Interviewer: How does a small helical binder grip a surface where exposed aromatic rings and a methionine lie among positive charges and glycine-rich loops? That is the problem at this site on the molybdopterin synthase sulfur carrier subunit from Thermotogae.

The target sequence is: MKIEVKFFATLRLYLGVASINLECEEPITVRELIEYLVNKFNDKKIKEYLLEDGKIRVGTMILINGKNIIHLDGLDTQIEEGIISIFPPAGGG

The starting minibinder, 84 residues long, is: SKDNEDEVKALRQGLNSATSATTVRVIARFMLSFHRLSRGQSRAEHEFVADNLIRDAEKGLEARKGKDAEAERILRRAIAELKQ

This is the structural model for those sequences.
């Protein structure tokens, strides 16, 4: 299963990359993807950037093939093959 | 540029999939932020961003007329700001 994760706005600038590709043998949740990113970039601030108290931070937008996870199962949404777009809260910095 | 094209596409897909005024408001906020930041780019890149965002917001508004008054109001305001 092939997933492309695209980073936008201040997150793209912070990470210094526009996207990454990953291949998973089985579906992962959005929560698991965020932990993967923390480990891949060795940067716990990614988690602080996107989450607060284990919940999606207000103003964060995460899209799975264009669908906002707030209309799915939130952080427990299972990611399928495709494109994940991550927008951090605006005005952070 | 590829980065601008990707962001336009992501926001378009987000707006096309939005089912509530709350989600429309989040998308509109990112559209306006992107538009504002693109002013620091070349004139051609800014015009590309603005033209696509306006077109997409107008389509989103038309799709929602008579169905979601709050989403309509959000999109009308966003369109007005995008045209400035």

Designer: All the structures and outcomes we discuss are computed predictions, with no experiment behind them. Each candidate is compared with the parent sequence, meaning the best design so far.

Interviewer: In the binder's first helix, Asp3 lies against target Arg12 and forms a salt bridge with it. Suppose Asp3Glu were present. Would this be a poorer binder?

Designer: No, it is predicted to be about as good, and the parent sequence stays. Glu3 only grazes target Arg12 and Ala18, so that salt bridge seems dispensable.

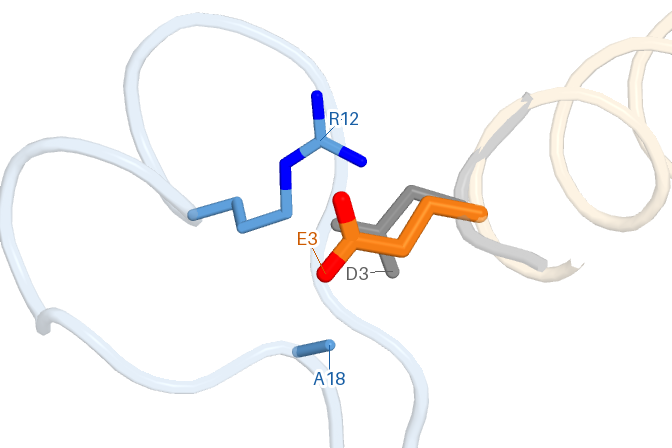
Asp3Glu near target Arg12 and Ala18, with the old side chain gray, the new one orange and target residues blue. The close-ups each come from a single predicted structure, whose polar contacts are dashed; a bond that most other predictions lack is treated as absent in the text.

Interviewer: Glu7, a turn along, rests on target Phe8 and Phe87. Should I expect Glu7Leu to boost binding?

Designer: No, expect a decline. No reliable pose emerges to explain it. Leucine generally suits aromatic neighbours, so the lost negative charge may be what matters.

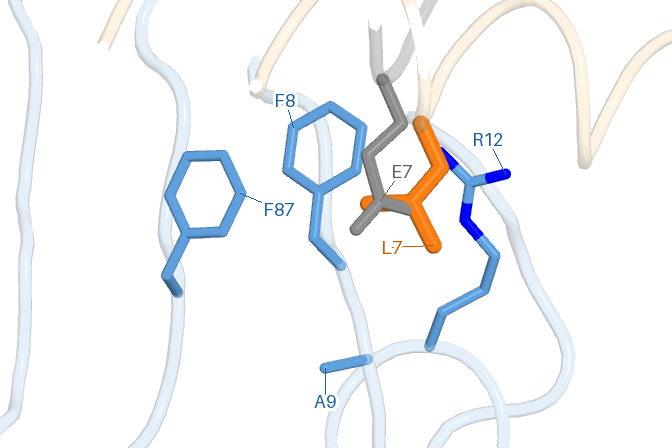
Glu7Leu beside target Phe8, Arg12 and Phe87.

Interviewer: Leu11, also in the first helix, touches target Phe87. What does Leu11Tyr do to the interaction?

Designer: It loosens the predicted interaction. The binder's placement becomes uncertain; perhaps a rigid ring needs more room than this spot offers.

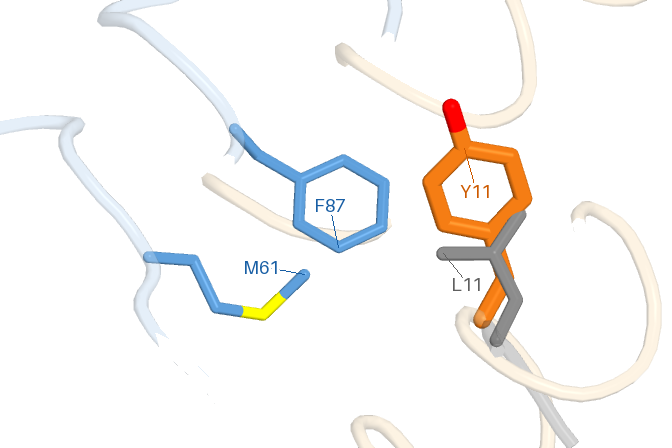
Leu11Tyr with target Met61 and Phe87.

Interviewer: Its neighbour Ala10 sits against target Phe8 and Phe87. Does Ala10His cost us anything?

Designer: Yes, predicted binding falls, and there is no trustworthy pose. I suspect a methyl group fits against those rings where an imidazole cannot.

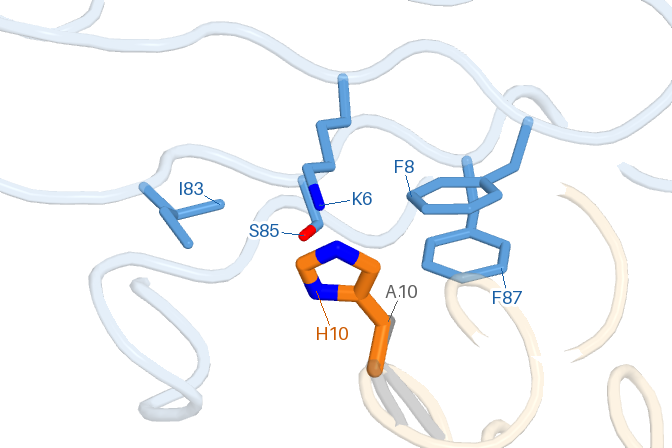
Ala10His, overlaid on the parent's pose, near target Phe8, Ser85 and Phe87.

Interviewer: Near the binder's start, Lys2 lies close to another positive charge, target Lys6. Is Lys2Glu an upgrade over the parent sequence?

Designer: No, it is modelled as a sideways move, so Lys2 stays. Glu2 makes no lasting contact with the target, which suggests that charge matters little at this end of the helix.

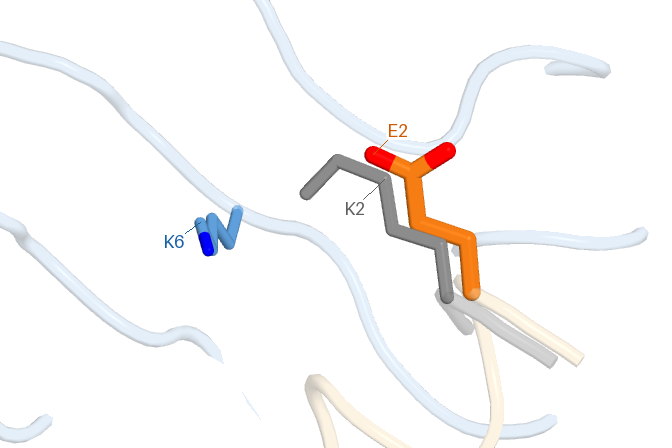
Lys2Glu and target Lys6.

Interviewer: Return to Ala10, against the target's two phenylalanines. Would Ala10Met make a poorer binder?

Designer: Yes, a poorer one in the prediction, with no dependable pose. Methionine is nonpolar, so its size is the likelier trouble.

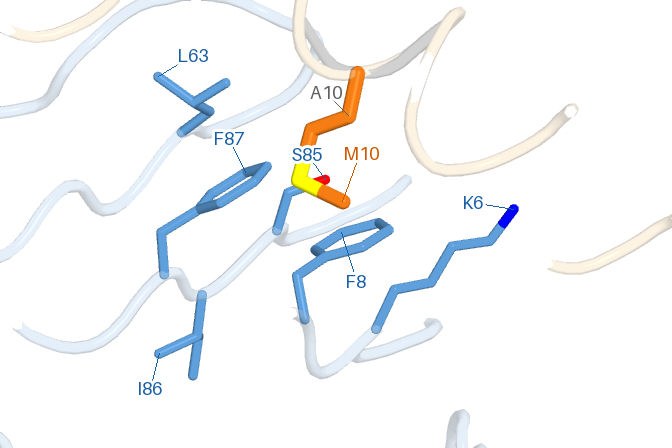
Ala10Met, overlaid on the parent's pose, among target Phe8, Leu63, Ser85 and Phe87.

Interviewer: Should I expect a boost from Ala10Asn, at that same aromatic contact?

Designer: No, expect weaker binding. The pose is again unresolved. Three chemically different replacements all exceed alanine in size, so the helix probably needs a close approach here.

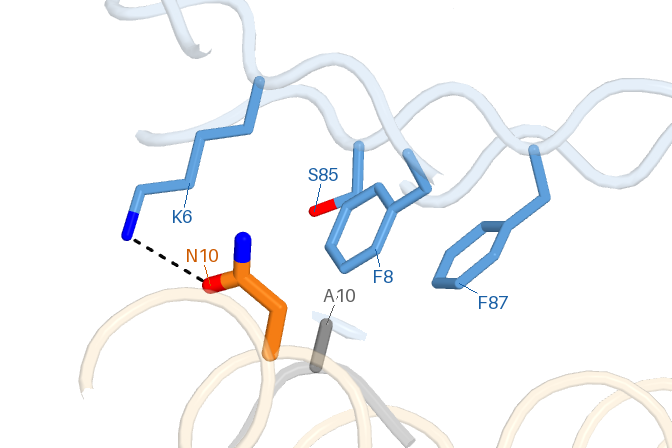
Ala10Asn with target Lys6, Phe8, Ser85 and Phe87.

Interviewer: Glu7 still lies on target Phe8 and Phe87. Say what Glu7Arg does to the interaction.

Designer: The computed interaction loosens, and the binder has no well-defined placement. Arginine might repel nearby target Arg12, and, like leucine, it removes the acid. We still have the starting sequence as parent.

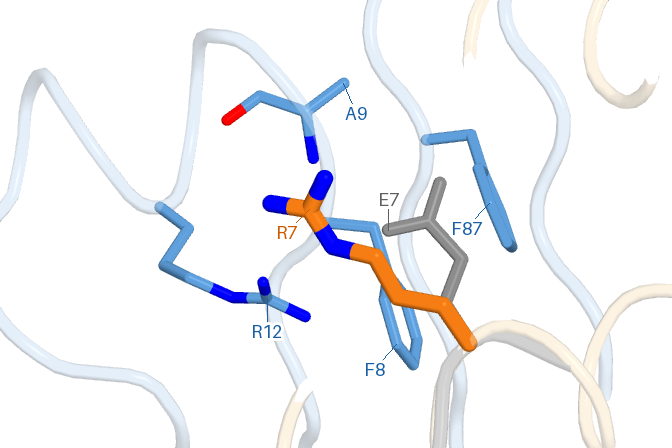
Glu7Arg, overlaid on the parent's pose, beside target Phe8, Arg12 and Phe87.

Interviewer: Thr19, in the loop between the binder's first two helices, only brushes target His71. Does Thr19Lys cost us any binding?

Designer: No, it brings a large predicted gain, and this candidate becomes the parent sequence. Lys19 lies against His71 and hydrogen-bonds to it through the binder's backbone. Elsewhere, binder Gln13 meets target Gly66 and binder Phe30 reaches target Pro88, while binder Val26 leaves target Met61. No salt bridge appears at Lys19, so better seating may matter more than the added charge.

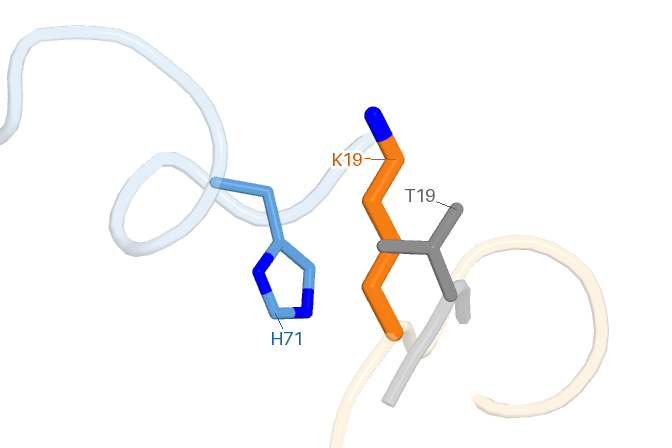
Thr19Lys next to target His71.

Interviewer: Ser33, in the binder's second helix, has no consistent contact with the target. Is Ser33Gln an upgrade?

Designer: Yes, it is a predicted upgrade, and it is carried forward. Gln33 touches target Ala90 and hydrogen-bonds to the backbone of target Gly91. The longer side chain apparently spans a gap that serine cannot, bringing an amide to exposed loop backbone.

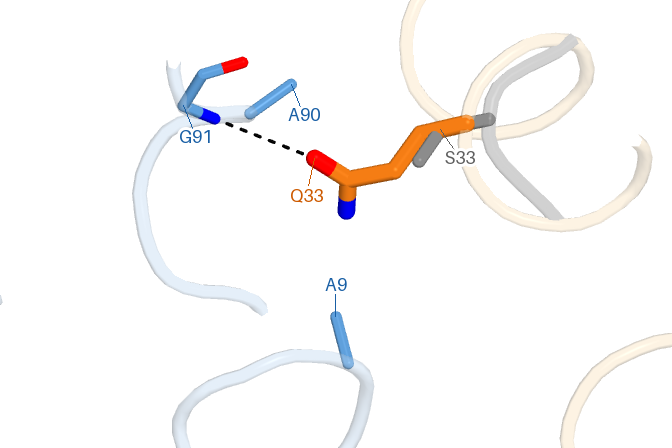
Ser33Gln with target Ala9, Ala90 and Gly91.

Interviewer: In this parent sequence, Glu7 touches target Phe8 and Phe87 and also forms a salt bridge with target Arg12. Suppose Glu7Leu were present now. Would binding be poorer?

Designer: Yes, far poorer, as modelled. Leu7 keeps both aromatic contacts but cannot form the bridge. Binder Asp3 pairs with Arg12 instead, while binder Phe30 loses target Pro88 and Gln33 loses both its contacts. The acid at position 7 may help align both helices.

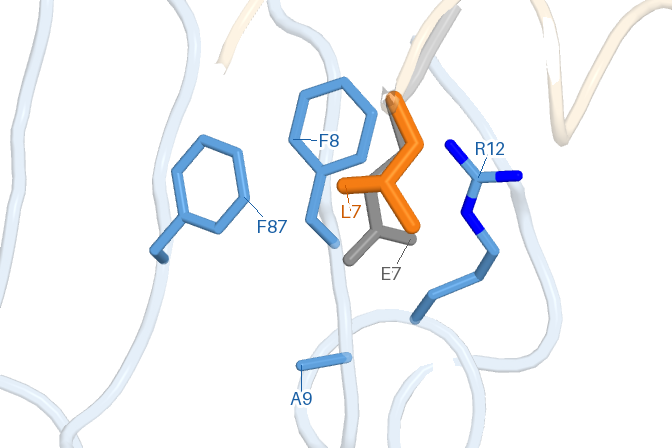
Glu7Leu in the current parent sequence, with target Phe8, Arg12 and Phe87.

Interviewer: Gln13, in the first helix, rests against target Gly66. Should I expect Gln13Lys to boost binding?

Designer: No, expect a steep decline. Lys13 hardly reaches Gly66, although binder Thr23 and Val26 gain contacts with target His71 and Met61, respectively. These changes do not readily explain so large a drop.

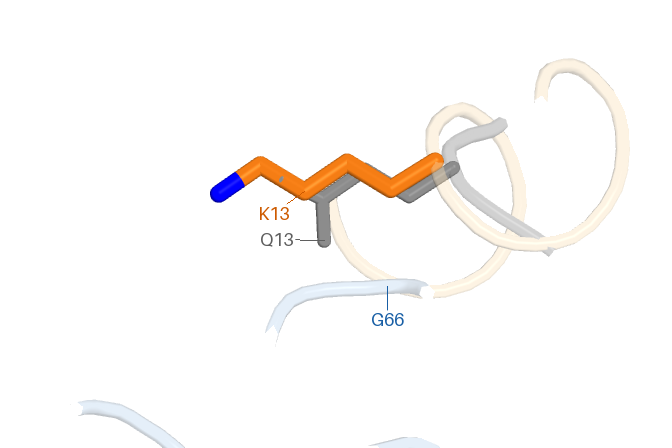
Gln13Lys beside target Gly66.

Interviewer: Phe30, in the second helix, contacts target Met61, Phe87, Pro88 and Ala90. What does Phe30Arg do to the interaction?

Designer: It greatly loosens the modelled interaction. Arg30 hydrogen-bonds to the backbone of target Gly59 and Pro88 and touches Phe87, Pro89 and Ala90. However, it leaves Met61, and binder Gln33 loses its hydrogen bond. The new polar bonds probably cannot repay the cost of putting a charge on a greasy patch.

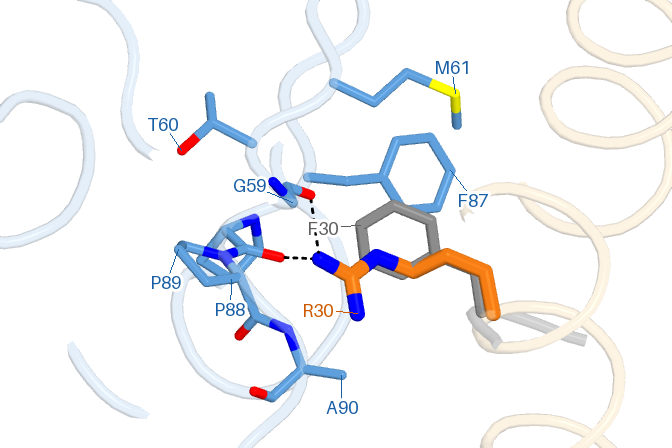
Phe30Arg among target Gly59, Met61, Phe87, Pro88, Pro89 and Ala90.

Interviewer: Back to Leu11, on target Phe87. Does Leu11Phe cost us anything?

Designer: Yes, a great deal of predicted binding is lost, and no clear pose remains. Tyrosine also fares badly here, which points to the ring they share more than to its hydroxyl.

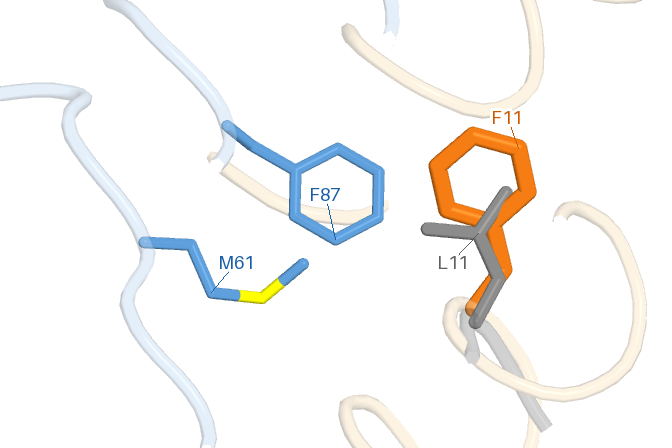
Leu11Phe with target Met61 and Phe87.

Interviewer: Phe30 still spans target Met61, Phe87, Pro88 and Ala90. Is Phe30Leu an upgrade over the parent sequence?

Designer: Yes, the prediction makes it an upgrade, and it joins the parent sequence. Leu30 gives up Pro88 but keeps the other three contacts. A smaller, branched hydrocarbon may settle more comfortably into this patch.

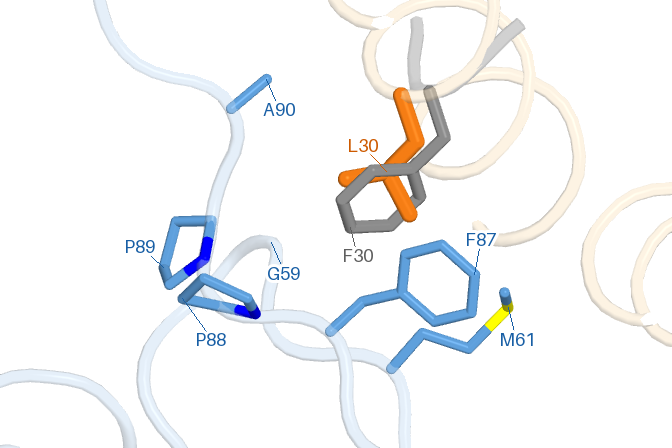
Phe30Leu against target Met61, Phe87, Pro88 and Ala90.

Interviewer: Ser20, in the binder's loop, just skims target His71. Would Ser20Thr leave us with a poorer binder?

Designer: No, predicted binding is about the same, and Ser20 stays. Thr20 is similarly peripheral, so its extra methyl probably has little to do. Binder Thr23 gains a hydrogen bond to His71, with no evident benefit.

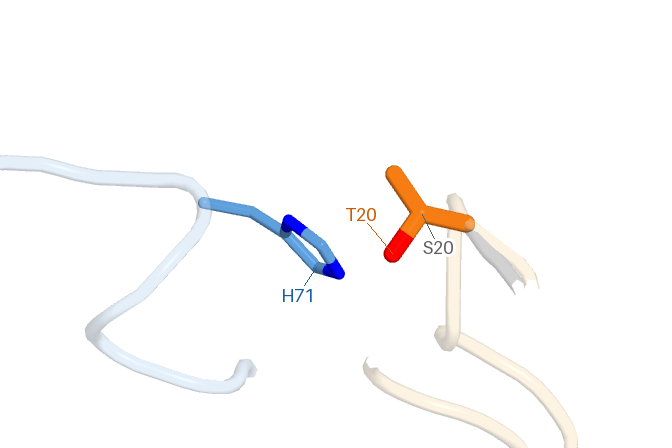
Ser20Thr near target His71.

Interviewer: Should I expect a boost from Leu11Trp, where the leucine meets target Phe87?

Designer: No, expect binding to fall sharply. There is no credible pose to inspect, but with all three aromatic substitutions losing, limited room is a reasonable inference.

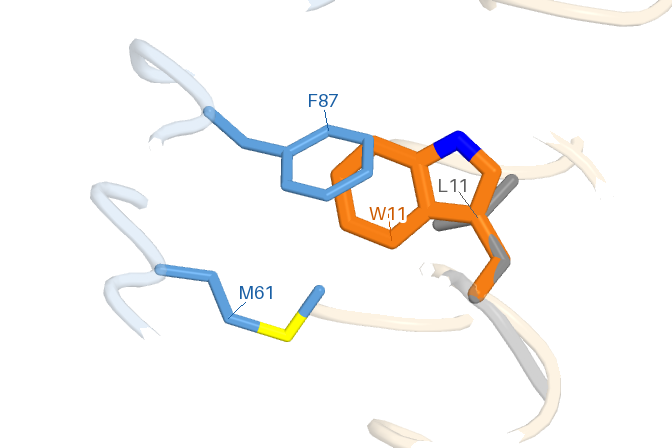
Leu11Trp, overlaid on the parent's pose, with target Met61 and Phe87.

Interviewer: Leu30 now sits on target Met61, Phe87 and Ala90. Say what Leu30Trp does to the interaction.

Designer: It is predicted to loosen it greatly. Trp30 touches target Ala9, Phe87, Pro88, Pro89 and Ala90, and hydrogen-bonds to the Pro88 backbone. Binder Arg29 takes over from Gln33 against Ala90, and binder Thr23 gains a hydrogen bond to target His71. Yet tryptophan, like arginine at this position, misses target Met61. Covering that methionine may matter more than collecting contacts along the loop.

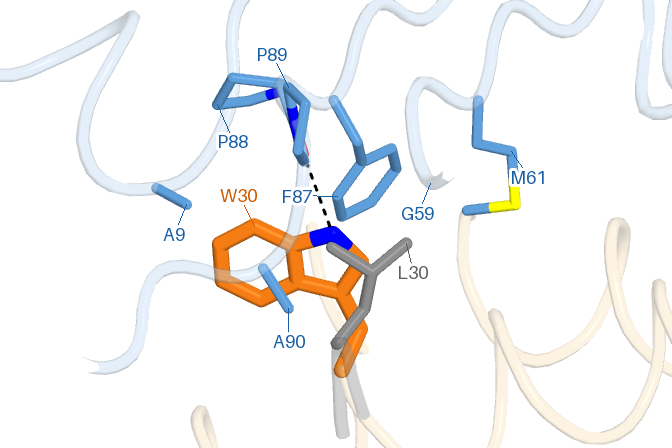
Leu30Trp among target Ala9, Met61, Phe87, Pro88, Pro89 and Ala90.

Interviewer: Asp6, in the first helix, forms a salt bridge with target Lys6 and leans on target Phe8. Does Asp6Leu cost us anything?

Designer: Yes, the computed loss of binding is large. Leu6 finds no stable contact and the binder shifts. Its Ser17 loses a hydrogen bond to the backbone of target Gly66, and its Lys2 moves away from target Lys6. The salt bridge probably helps hold this helix in register.

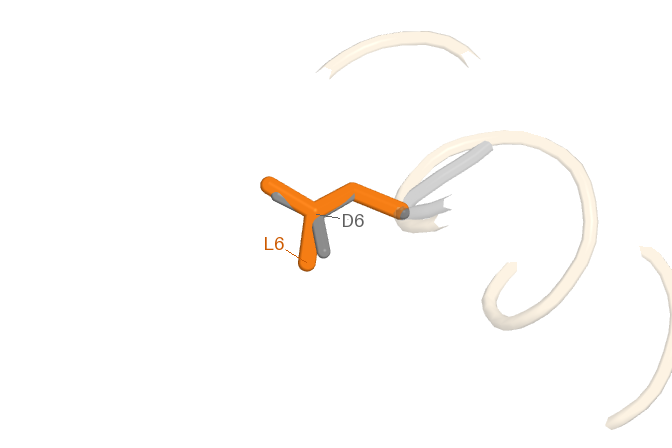
Asp6Leu, with the old binder overlaid on the new pose and no target residue near enough to draw.

Interviewer: Which candidate ranks best overall?

Designer: The one carrying Thr19Lys, Phe30Leu and Ser33Gln. It ranks far above the start, and its interface is predicted with confidence.

Its sequence is: SKDNEDEVKALRQGLNSAKSATTVRVIARLMLQFHRLSRGQSRAEHEFVADNLIRDAEKGLEARKGKDAEAERILRRAIAELKQ

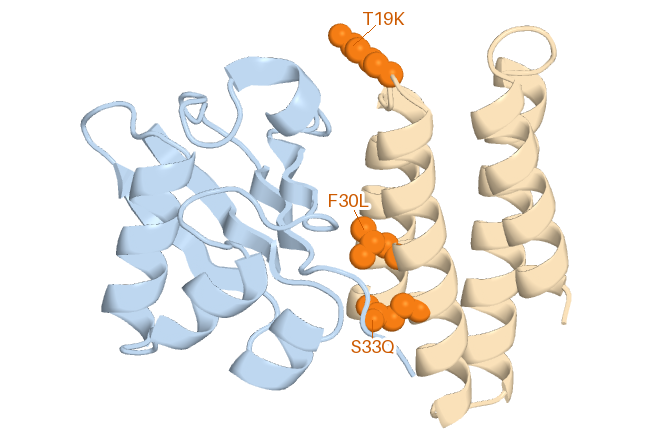
The whole final complex, with the target pale blue, the binder pale orange and side chains that differ from the start as orange spheres.

Interviewer: So what does this target want from a binder?

Designer: On the first helix, the predictions favor a close fit against target Phe8 and Phe87, with a small alanine at position 10 and leucine at 11. Beside that nonpolar contact they favor two acids, binder Asp6 for target Lys6 and binder Glu7 for target Arg12. Further along, binder Gln13 and Ser17 meet target Gly66.

In the loop, they favor lysine at 19 against target His71. On the second helix, they favor leucine at 30, which shares target Met61 with binder Ile27, and glutamine at 33 to reach the backbone of target Gly91.

The substitutions at binder positions 2, 3 and 20 make little difference. What the predictions advise against is enlarging Ala10, putting an aromatic ring at 11, removing the acid at 6 or 7, and placing lysine at 13 or arginine or tryptophan at 30. They favor compact nonpolar side chains at the centre, with well-placed charges and hydrogen bonds around them.